Side-chain replacements in a nanobody directed at the protease Prp

A binder at this site on the ribosomal processing cysteine protease Prp, from Eubacteriales, faces three kinds of chemistry at close quarters: nonpolar side chains where a helix meets strands, an acidic glutamate, and a loop lined with hydroxyl and backbone groups. All structures here are computed, and every statement about binding is a prediction from a modeled interface, not a measurement.

Target sequence: MRNSRRTVPEIRGIRAVIEKRGETYLGFQTNGHAYFAPSGQDIVCAAVSMISIQTVNAIEALTTSAVTAEVKDGCLTCRLQTDSPEAQLLFKSYELGLNMILQEYGAQYIQIEYREV

Starting nanobody sequence: QVQLQESGGGLVQAGGSLRLSCAASGNTFDIHRMGWYRQAPGKERELVASIKSDGGASYADSVKGRFTISRDNAKNTVYLQMNSLKPEDTAVYYCAAREPGPLGLFGGIHNQFQYWGQGTQVTVSS

Structure prediction before any mutation:
Amino acid sequence: MRNSRRTVPEIRGIRAVIEKRGETYLGFQTNGHAYFAPSGQDIVCAAVSMISIQTVNAIEALTTSAVTAEVKDGCLTCRLQTDSPEAQLLFKSYELGLNMILQEYGAQYIQIEYREV
Amino acid sequence: QVQLQESGGGLVQAGGSLRLSCAASGNTFDIHRMGWYRQAPGKERELVASIKSDGGASYADSVKGRFTISRDNAKNTVYLQMNSLKPEDTAVYYCAAREPGPLGLFGGIHNQFQYWGQGTQVTVSS
Repeated sequence: MRNSRRTVPEIRGIRAVIEKRGETYLGFQTNGHAYFAPSGQDIVCAAVSMISIQTVNAIEALTTSAVTAEVKDGCLTCRLQTDSPEAQLLFKSYELGLNMILQEYGAQYIQIEYREV
Repeated sequence: QVQLQESGGGLVQAGGSLRLSCAASGNTFDIHRMGWYRQAPGKERELVASIKSDGGASYADSVKGRFTISRDNAKNTVYLQMNSLKPEDTAVYYCAAREPGPLGLFGGIHNQFQYWGQGTQVTVSS
């Protein structure tokens, strides 16, 4: 008797993808029903949105690096255009923030994936 | 409204040097970042170098060590010094400028260059 093919679990929360080449961070995407309208109850969505937007703004304001970012179809995409050690530190801070949210609320609300690019 | 005018392009032998200039005019007080893009035939436009109003500069890996961006805030002019030129540097070079994007948490993020020059051709012969 053969095992059924495994399926990817239905995503009910935020899916965050960190894009890397080896150990170098190159960007991220966040997917899910990301709404900035106050619902009063979606603290995970608010937390992920804040650290995502803060990271984009911090790289642009505090480092020499250029980034591009866009929101399309509820997906925030951030991509590094020129690198710096300070931008790499800010990506590490972003990753730390996602892991803190995951540890606090659990995998049913946020999943963190890595993509080699 | 900001207008950008490039100059300094041309034909140069491999190993040679060129200096591009980009003069900005109009309402330039709020320009946060200026930069140089290039586009070779059949390729996507790529950011080559950028410089913030405080002088902070960054470069694409393909030109690091060979190209230097600088700015003269008194003249509202940005320069790209291109040394050790290679045939693969052949492209149309565009000057671009960006005002600061919105910093709001819920209004979206706008960090694309809004103002563009007409482009200047750089051709590097072998």

Numbering runs sequentially along each chain, not by an antibody scheme. All replacements are in the binder, and each design is built on and compared with the parent sequence, the best one so far.

The first design has alanine in place of Ser58 in CDR2 and tyrosine in place of Pro102 in CDR3. Ser58 rests against target Thr64 and hydrogen bonds to its backbone and to target Thr82, while Pro102 grazes target Asn57. The computed ranking places the pair below the parent sequence. No reliable bound arrangement emerges. Loss of the serine hydroxyl is a plausible cause, but the two replacements cannot be separated.

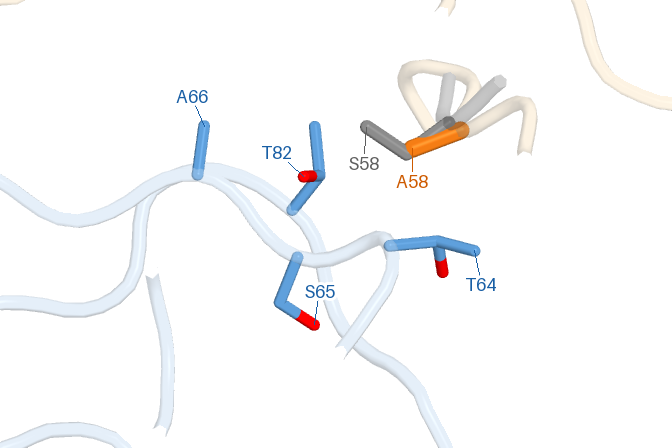
Alanine (orange) in place of binder Ser58 (gray), beside target Thr64, Ser65, Ala66 and Thr82 (blue). These views use one predicted model apiece and draw its polar contacts as dashes; only those that persist from model to model count as bonds in the text.

The next design has leucine in place of Arg33 in CDR1 and proline in place of Phe106 in CDR3. Arg33 forms a salt bridge with target Glu60, bonds to the backbone of target Thr64 and Ser65, and lies against target Ala66; Phe106 has no consistent partner. Relative to the parent sequence, the pair seems to disfavor modeled complex formation. The new contacts are uncertain. Leucine cannot supply arginine's charge or hydrogen bonds, and proline may also distort CDR3.

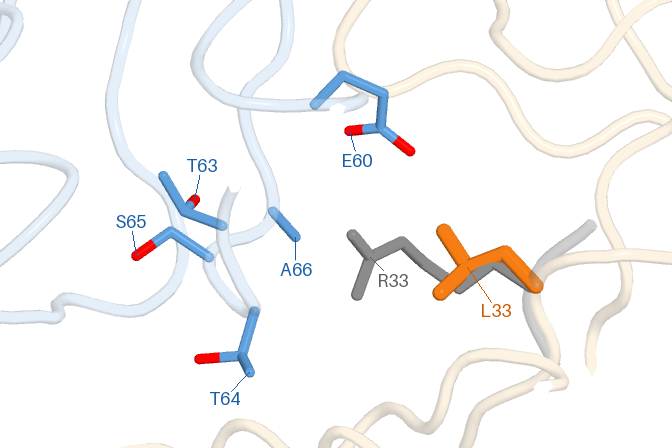
Leucine in place of binder Arg33, overlaid on the earlier pose near target Glu60, Thr64, Ser65 and Ala66.

Glutamine in place of Leu103 and phenylalanine in place of Leu105 alter CDR3 residues that touch target Asn57 and Met50, respectively. This variant, set against the parent sequence, is predicted to be an equivalent binder. Phe105 keeps the contact with target Met50, Gln103 finds no lasting partner, and binder Arg33 adds a bond to the backbone of target Glu60. The original contact at position 103 appears to be worth little.

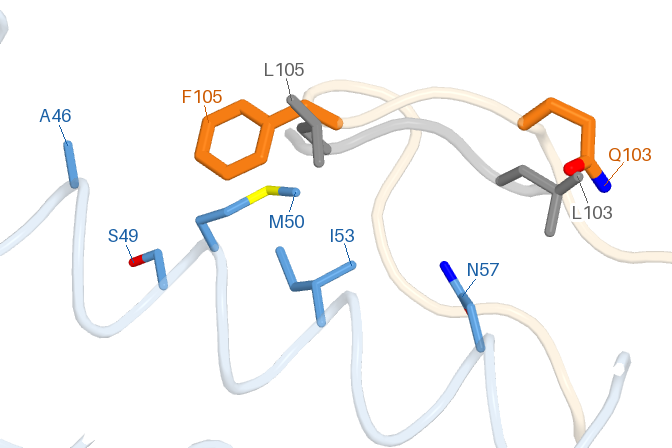
Phenylalanine in place of binder Leu105 and glutamine in place of Leu103, near target Met50, Ile53 and Asn57.

Leucine in place of Arg33 returns alongside asparagine in place of Leu103, changing residues that meet target Glu60 and Asn57, respectively. Should the binder carry both, its affinity is expected to fall. The model cannot place this variant securely. Since both designs lacking Arg33 fare poorly, its polar network is the likely loss, although neither isolates it.

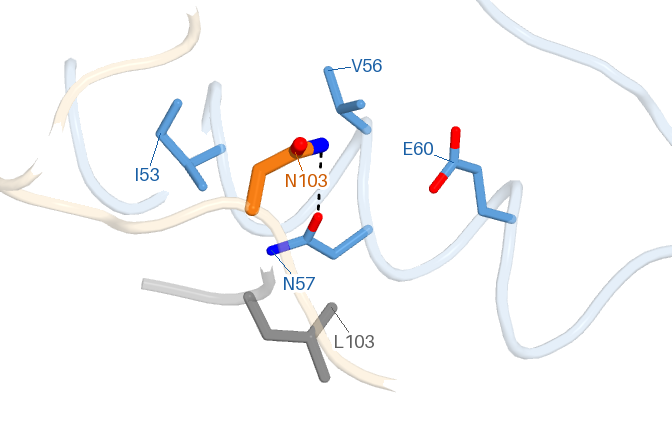
Asparagine in place of binder Leu103, near target Ile53, Val56, Asn57 and Glu60.

Proline in place of Leu103, alone, changes the side chain lying against target Asn57. The prediction puts it level with the parent sequence. Pro103 makes no persistent contact, and binder Asn111 trades its bond to the backbone of target Val67 for contact with target Glu60. In this setting the leucine seems dispensable.

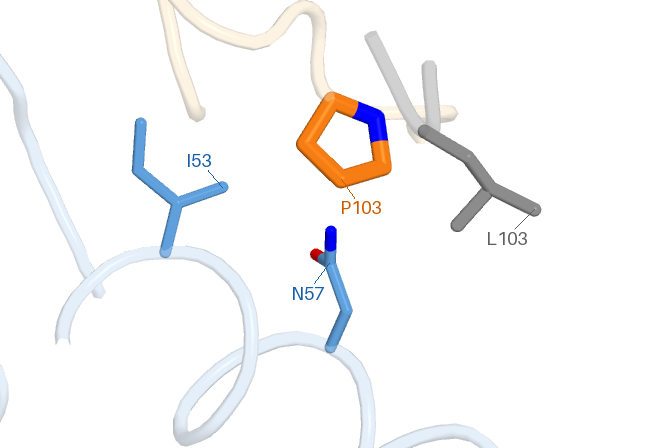
Proline in place of binder Leu103, near target Ile53 and Asn57.

Another design combines isoleucine in place of Lys52 in CDR2 with tryptophan in place of Leu103. Lys52 bonds to the backbone of target Glu60, Ala61 and Thr63, and Leu103 touches target Asn57. Relative to the parent sequence, the pair seems to leave predicted complex formation unaffected. Ile52 only brushes target Thr63, whereas Trp103 covers target Asn57 and Ala61. Binder Arg33 picks up backbone bonds at target Glu60 and Thr63, and the backbone of binder His110 bonds to target Asn57, although packing at target Ala66 and Thr68 is lost. Gains may offset losses.

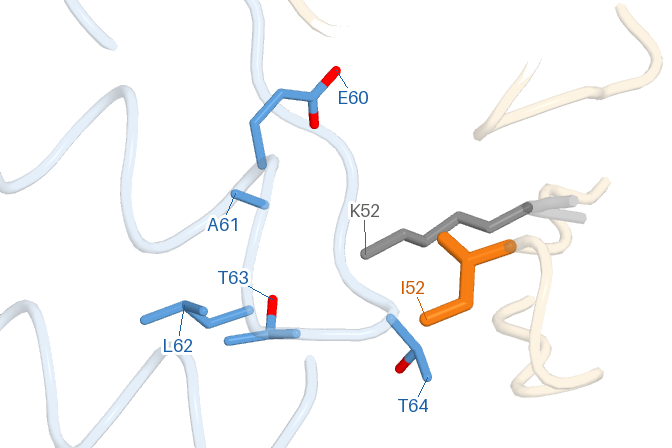
Isoleucine in place of binder Lys52, near target Glu60, Ala61 and Thr63.

Alanine in place of Ser58 now accompanies isoleucine in place of Leu103. The serine engages target Thr64 and Thr82, and the leucine target Asn57. Set against the parent sequence, the variant is a weaker predicted binder. Its position on the target is unresolved. Because position 103 tolerates quite different residues, suspicion falls on the missing hydroxyl.

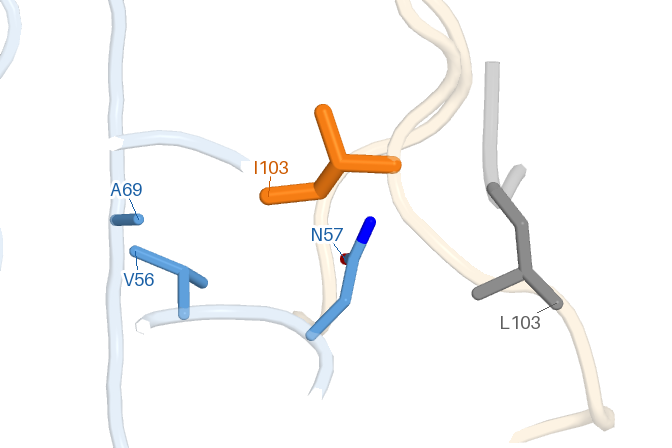
Isoleucine in place of binder Leu103, overlaid on the earlier pose near target Val56, Asn57 and Ala69.

Glutamine in place of Ser58 and serine in place of Tyr59 change the partner of target Thr64 and Thr82 and a CDR2 neighbor that skims the latter. Should the binder carry them, its computed affinity will drop. No dependable contacts can be assigned. Glutamine can hydrogen bond but may be too long for this spot, and removing the tyrosine could also matter.

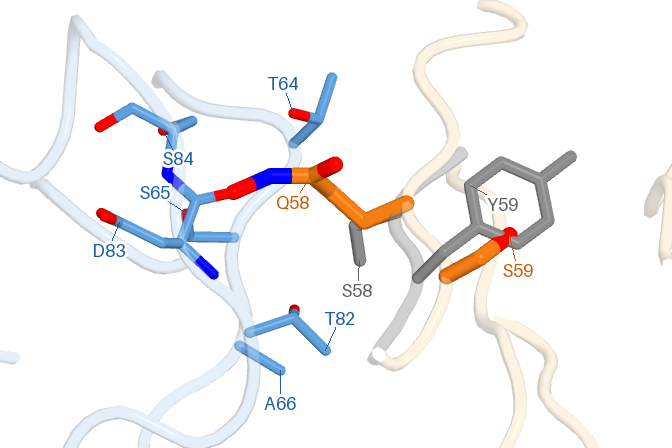
Glutamine in place of binder Ser58 and serine in place of Tyr59, near target Thr64, Thr82 and Asp83.

Leucine in place of Ser58 is paired with tyrosine in place of Asn111 in CDR3. Ser58 engages the same two target threonines, while Asn111 bonds to the backbone of target Val67 and Ala69 and touches target Thr68. The calculation ranks this design below the parent sequence. It yields no trustworthy bound geometry. Either bulky residue could disrupt close hydrogen bonding to the target backbone.

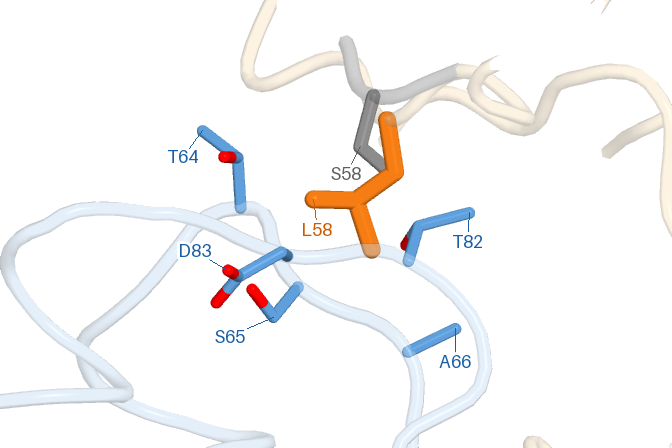
Leucine in place of binder Ser58, overlaid on the earlier pose near target Thr64, Ser65 and Thr82.

Still on the starting sequence, a design introduces leucine in place of Gly104 and serine in place of Ile109, both in CDR3. Gly104 scarcely reaches target Ile53, whereas Ile109 sits against target Ile53, Ala69 and Leu76. Relative to the parent sequence, the pair seems to favor modeled complex formation, and both are carried forward. Leu104 covers target Ile53, Val56 and Leu76, with its backbone bonded to target Asn57, while Ser109 makes only glancing contact. Binder Leu103 gains target Glu60 and Val67, though binder Leu105 leaves target Met50 and binder Asn111 loses its bond to target Val67. The loop apparently rearranges so that position 104 takes over the nonpolar patch, but neither replacement can be credited alone.

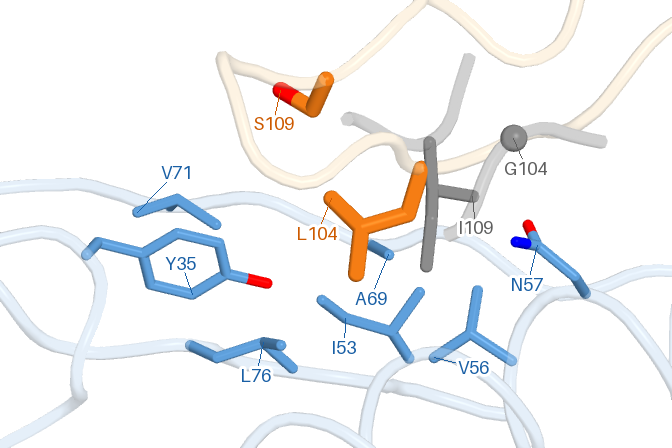
Leucine in place of binder Gly104 and serine in place of Ile109, with the old binder overlaid on the new pose near target Ile53, Val56, Asn57 and Leu76.

Alanine in place of Leu103 and aspartate in place of Leu104 come next. Leu103 now touches target Val56, Glu60, Val67 and Thr68, Leu104 covers the nonpolar patch, and both backbones bond to target Asn57. This variant, set against the parent sequence, is predicted to bind more weakly. Its interface cannot be modeled with confidence. Likely liabilities are reduced nonpolar coverage and a carboxylate facing hydrophobic side chains.

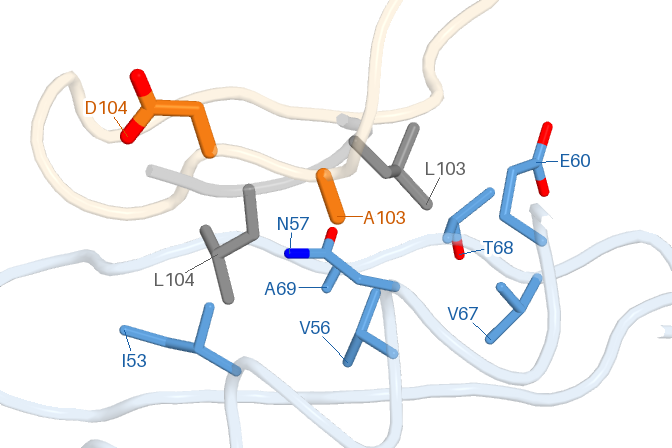
Alanine in place of binder Leu103 and aspartate in place of Leu104, near target Ile53, Val56, Asn57 and Glu60.

Tryptophan in place of Phe113 enlarges a CDR3 residue with no regular target contact. Should the binder carry it, its affinity is predicted to rise, and it joins the parent sequence. Trp113 lightly touches target Ala66 and Gln81. Binder Arg33 regains target Ala66 and binder Leu104 reaches target Ala69, while binder Lys52 loses its bond to target Glu60. The larger ring may adjust how the binder sits, but its own contacts hardly explain the gain.

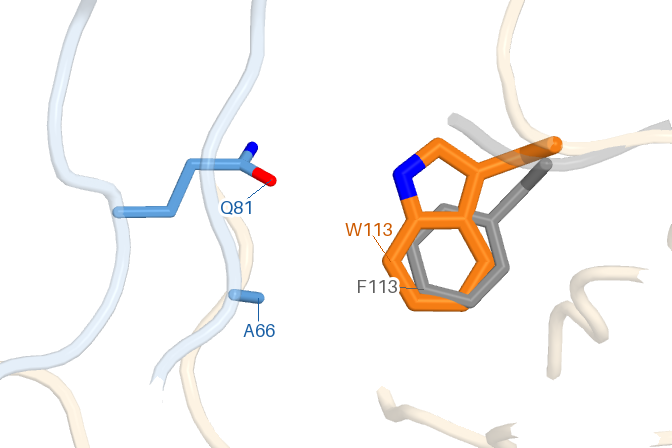
Tryptophan in place of binder Phe113, near target Ala66 and Gln81.

Lysine in place of Leu104 puts a charge where leucine touches target Ile53, Val56, Ala69 and Leu76. The computed comparison places it level with the parent sequence, which is retained. Lys104 merely grazes target Ile53, and several contacts with target Glu60 are reshuffled or lost, but binder Leu103 takes up target Ile53 and Ala69. The neighboring leucine seems able to compensate, an option absent from the alanine and aspartate design.

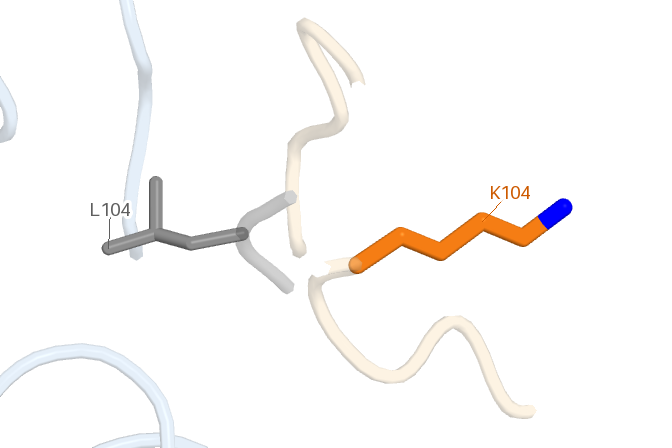
Lysine in place of binder Leu104, with the old binder overlaid on the new pose and no target residue near enough to draw.

Glutamate in place of Arg98 reverses a charge in CDR3. The arginine lies against target Glu60, forms a salt bridge with it, and bonds to the backbone of target Val67. Relative to the parent sequence, the replacement seems to strongly disfavor predicted complex formation. No credible bound position is found. An attraction to target Glu60 has probably become a repulsion, with a hydrogen bond donor lost as well.

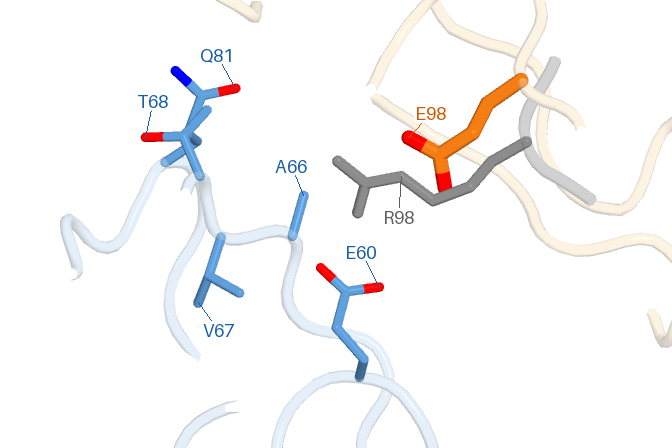
Glutamate in place of binder Arg98, near target Glu60, Ala66 and Val67.

Glycine in place of His32 removes a CDR1 side chain; the histidine touches target Glu60 and bonds to both its side chain and backbone. Set against the parent sequence, the variant is an equivalent binder in the model and is not adopted. Gly32 has no stable contact, and nothing new compensates. The contacts do not explain this tolerance, though exposed hydrogen bonds often add little over those made with water.

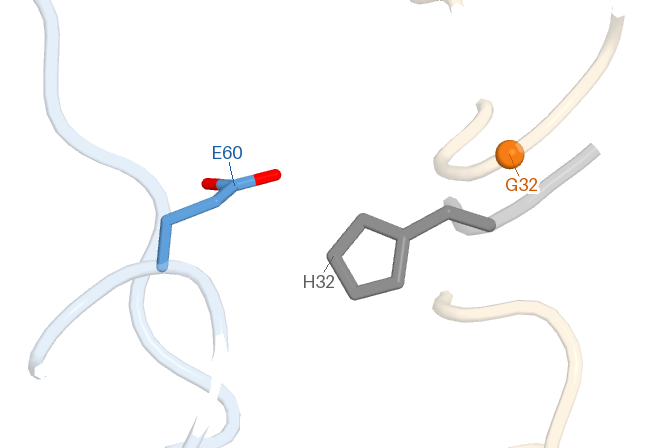
Glycine in place of binder His32, near target Glu60.

Valine in place of Leu103 comes with glycine in place of His110 in CDR3. Leu103 contacts target Val56, Glu60 and Val67, whereas His110 has no sustained partner. Should the binder carry both, its expected affinity will rise, and both are kept. Val103 touches target Val56, Glu60, Thr68 and Ala69 and preserves the backbone bond to target Asn57. Binder Leu104 adds target Glu70, and binder Trp113 hydrogen bonds to target Gln81. Valine may fit more snugly, or Gly110, itself without a regular contact, may let the loop settle.

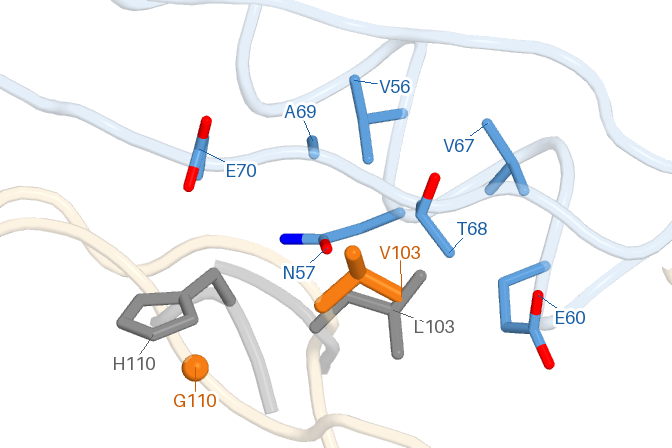
Valine in place of binder Leu103 and glycine in place of His110, near target Val56, Glu60, Thr68 and Ala69.

Glycine in place of Ser58 and isoleucine in place of Tyr59 revisit CDR2, where the serine bonds to target Thr64 and Thr82 and the tyrosine brushes target Thr82 and Asp83. The prediction places this pair below the parent sequence. Both new residues make only faint contact. Binder Leu47 loses target Thr82, and binder Arg98 and Trp113 lose their bonds to target Val67 and Gln81. The serine may steady neighboring contacts, although it is never replaced alone.

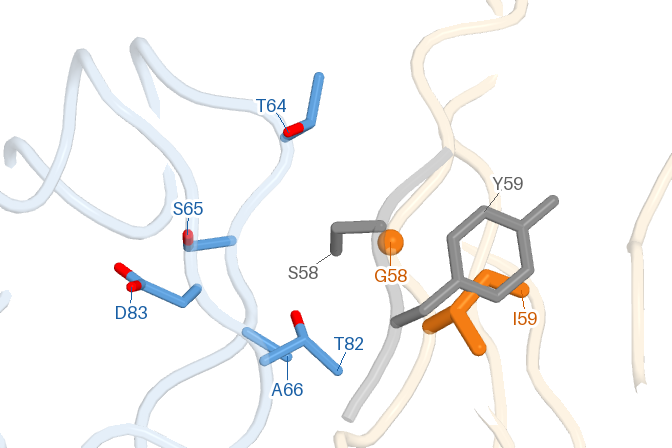
Glycine in place of binder Ser58 and isoleucine in place of Tyr59, near target Thr64, Thr82 and Asp83.

The best design overall carries Val103, Leu104, Ser109, Gly110 and Trp113. It is predicted to bind far better than the starting nanobody, and its interface is modeled with confidence.

Its sequence is: QVQLQESGGGLVQAGGSLRLSCAASGNTFDIHRMGWYRQAPGKERELVASIKSDGGASYADSVKGRFTISRDNAKNTVYLQMNSLKPEDTAVYYCAAREPGPVLLFGGSGNQWQYWGQGTQVTVSS

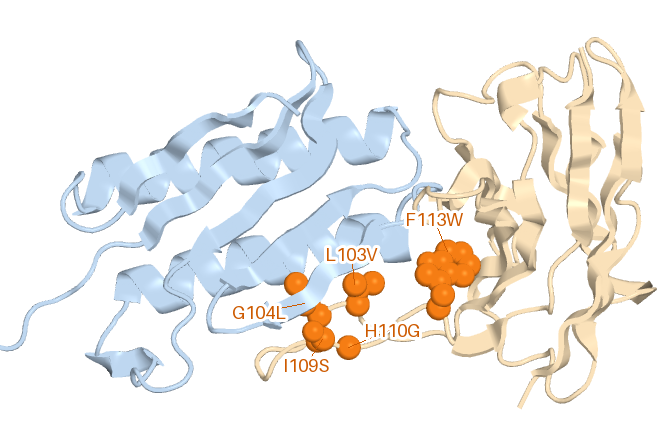
The whole final complex, with the target pale blue, the binder pale orange and side chains that differ from the start as orange spheres.

For this target, the predictions favor positive charge around target Glu60, supplied by binder Arg98 and Arg33, which also hydrogen bond to nearby target backbone. The evidence is direct for Arg98 and comes from paired replacements for Arg33. They also favor a small hydroxyl side chain at binder position 58, facing target Thr64 and Thr82. Beside it, binder Leu47 rests on target Gln81 and Thr82, and binder Tyr37 and Trp113 bond to that glutamine, with tryptophan preferred over phenylalanine at 113.

Over target Ile53, Val56, Ala69 and Leu76, the favored arrangement has aliphatic residues at binder positions 103 and 104, their backbones bonded to target Asn57, together with small residues at 109 and 110. Binder His32 appears replaceable, as does Lys52 when tryptophan occupies 103, and lysine is tolerated at 104 beside Leu103. The predictions argue against giving up Arg33 or Ser58, against combining alanine at 103 with aspartate at 104, and most strongly against an acidic residue at 98.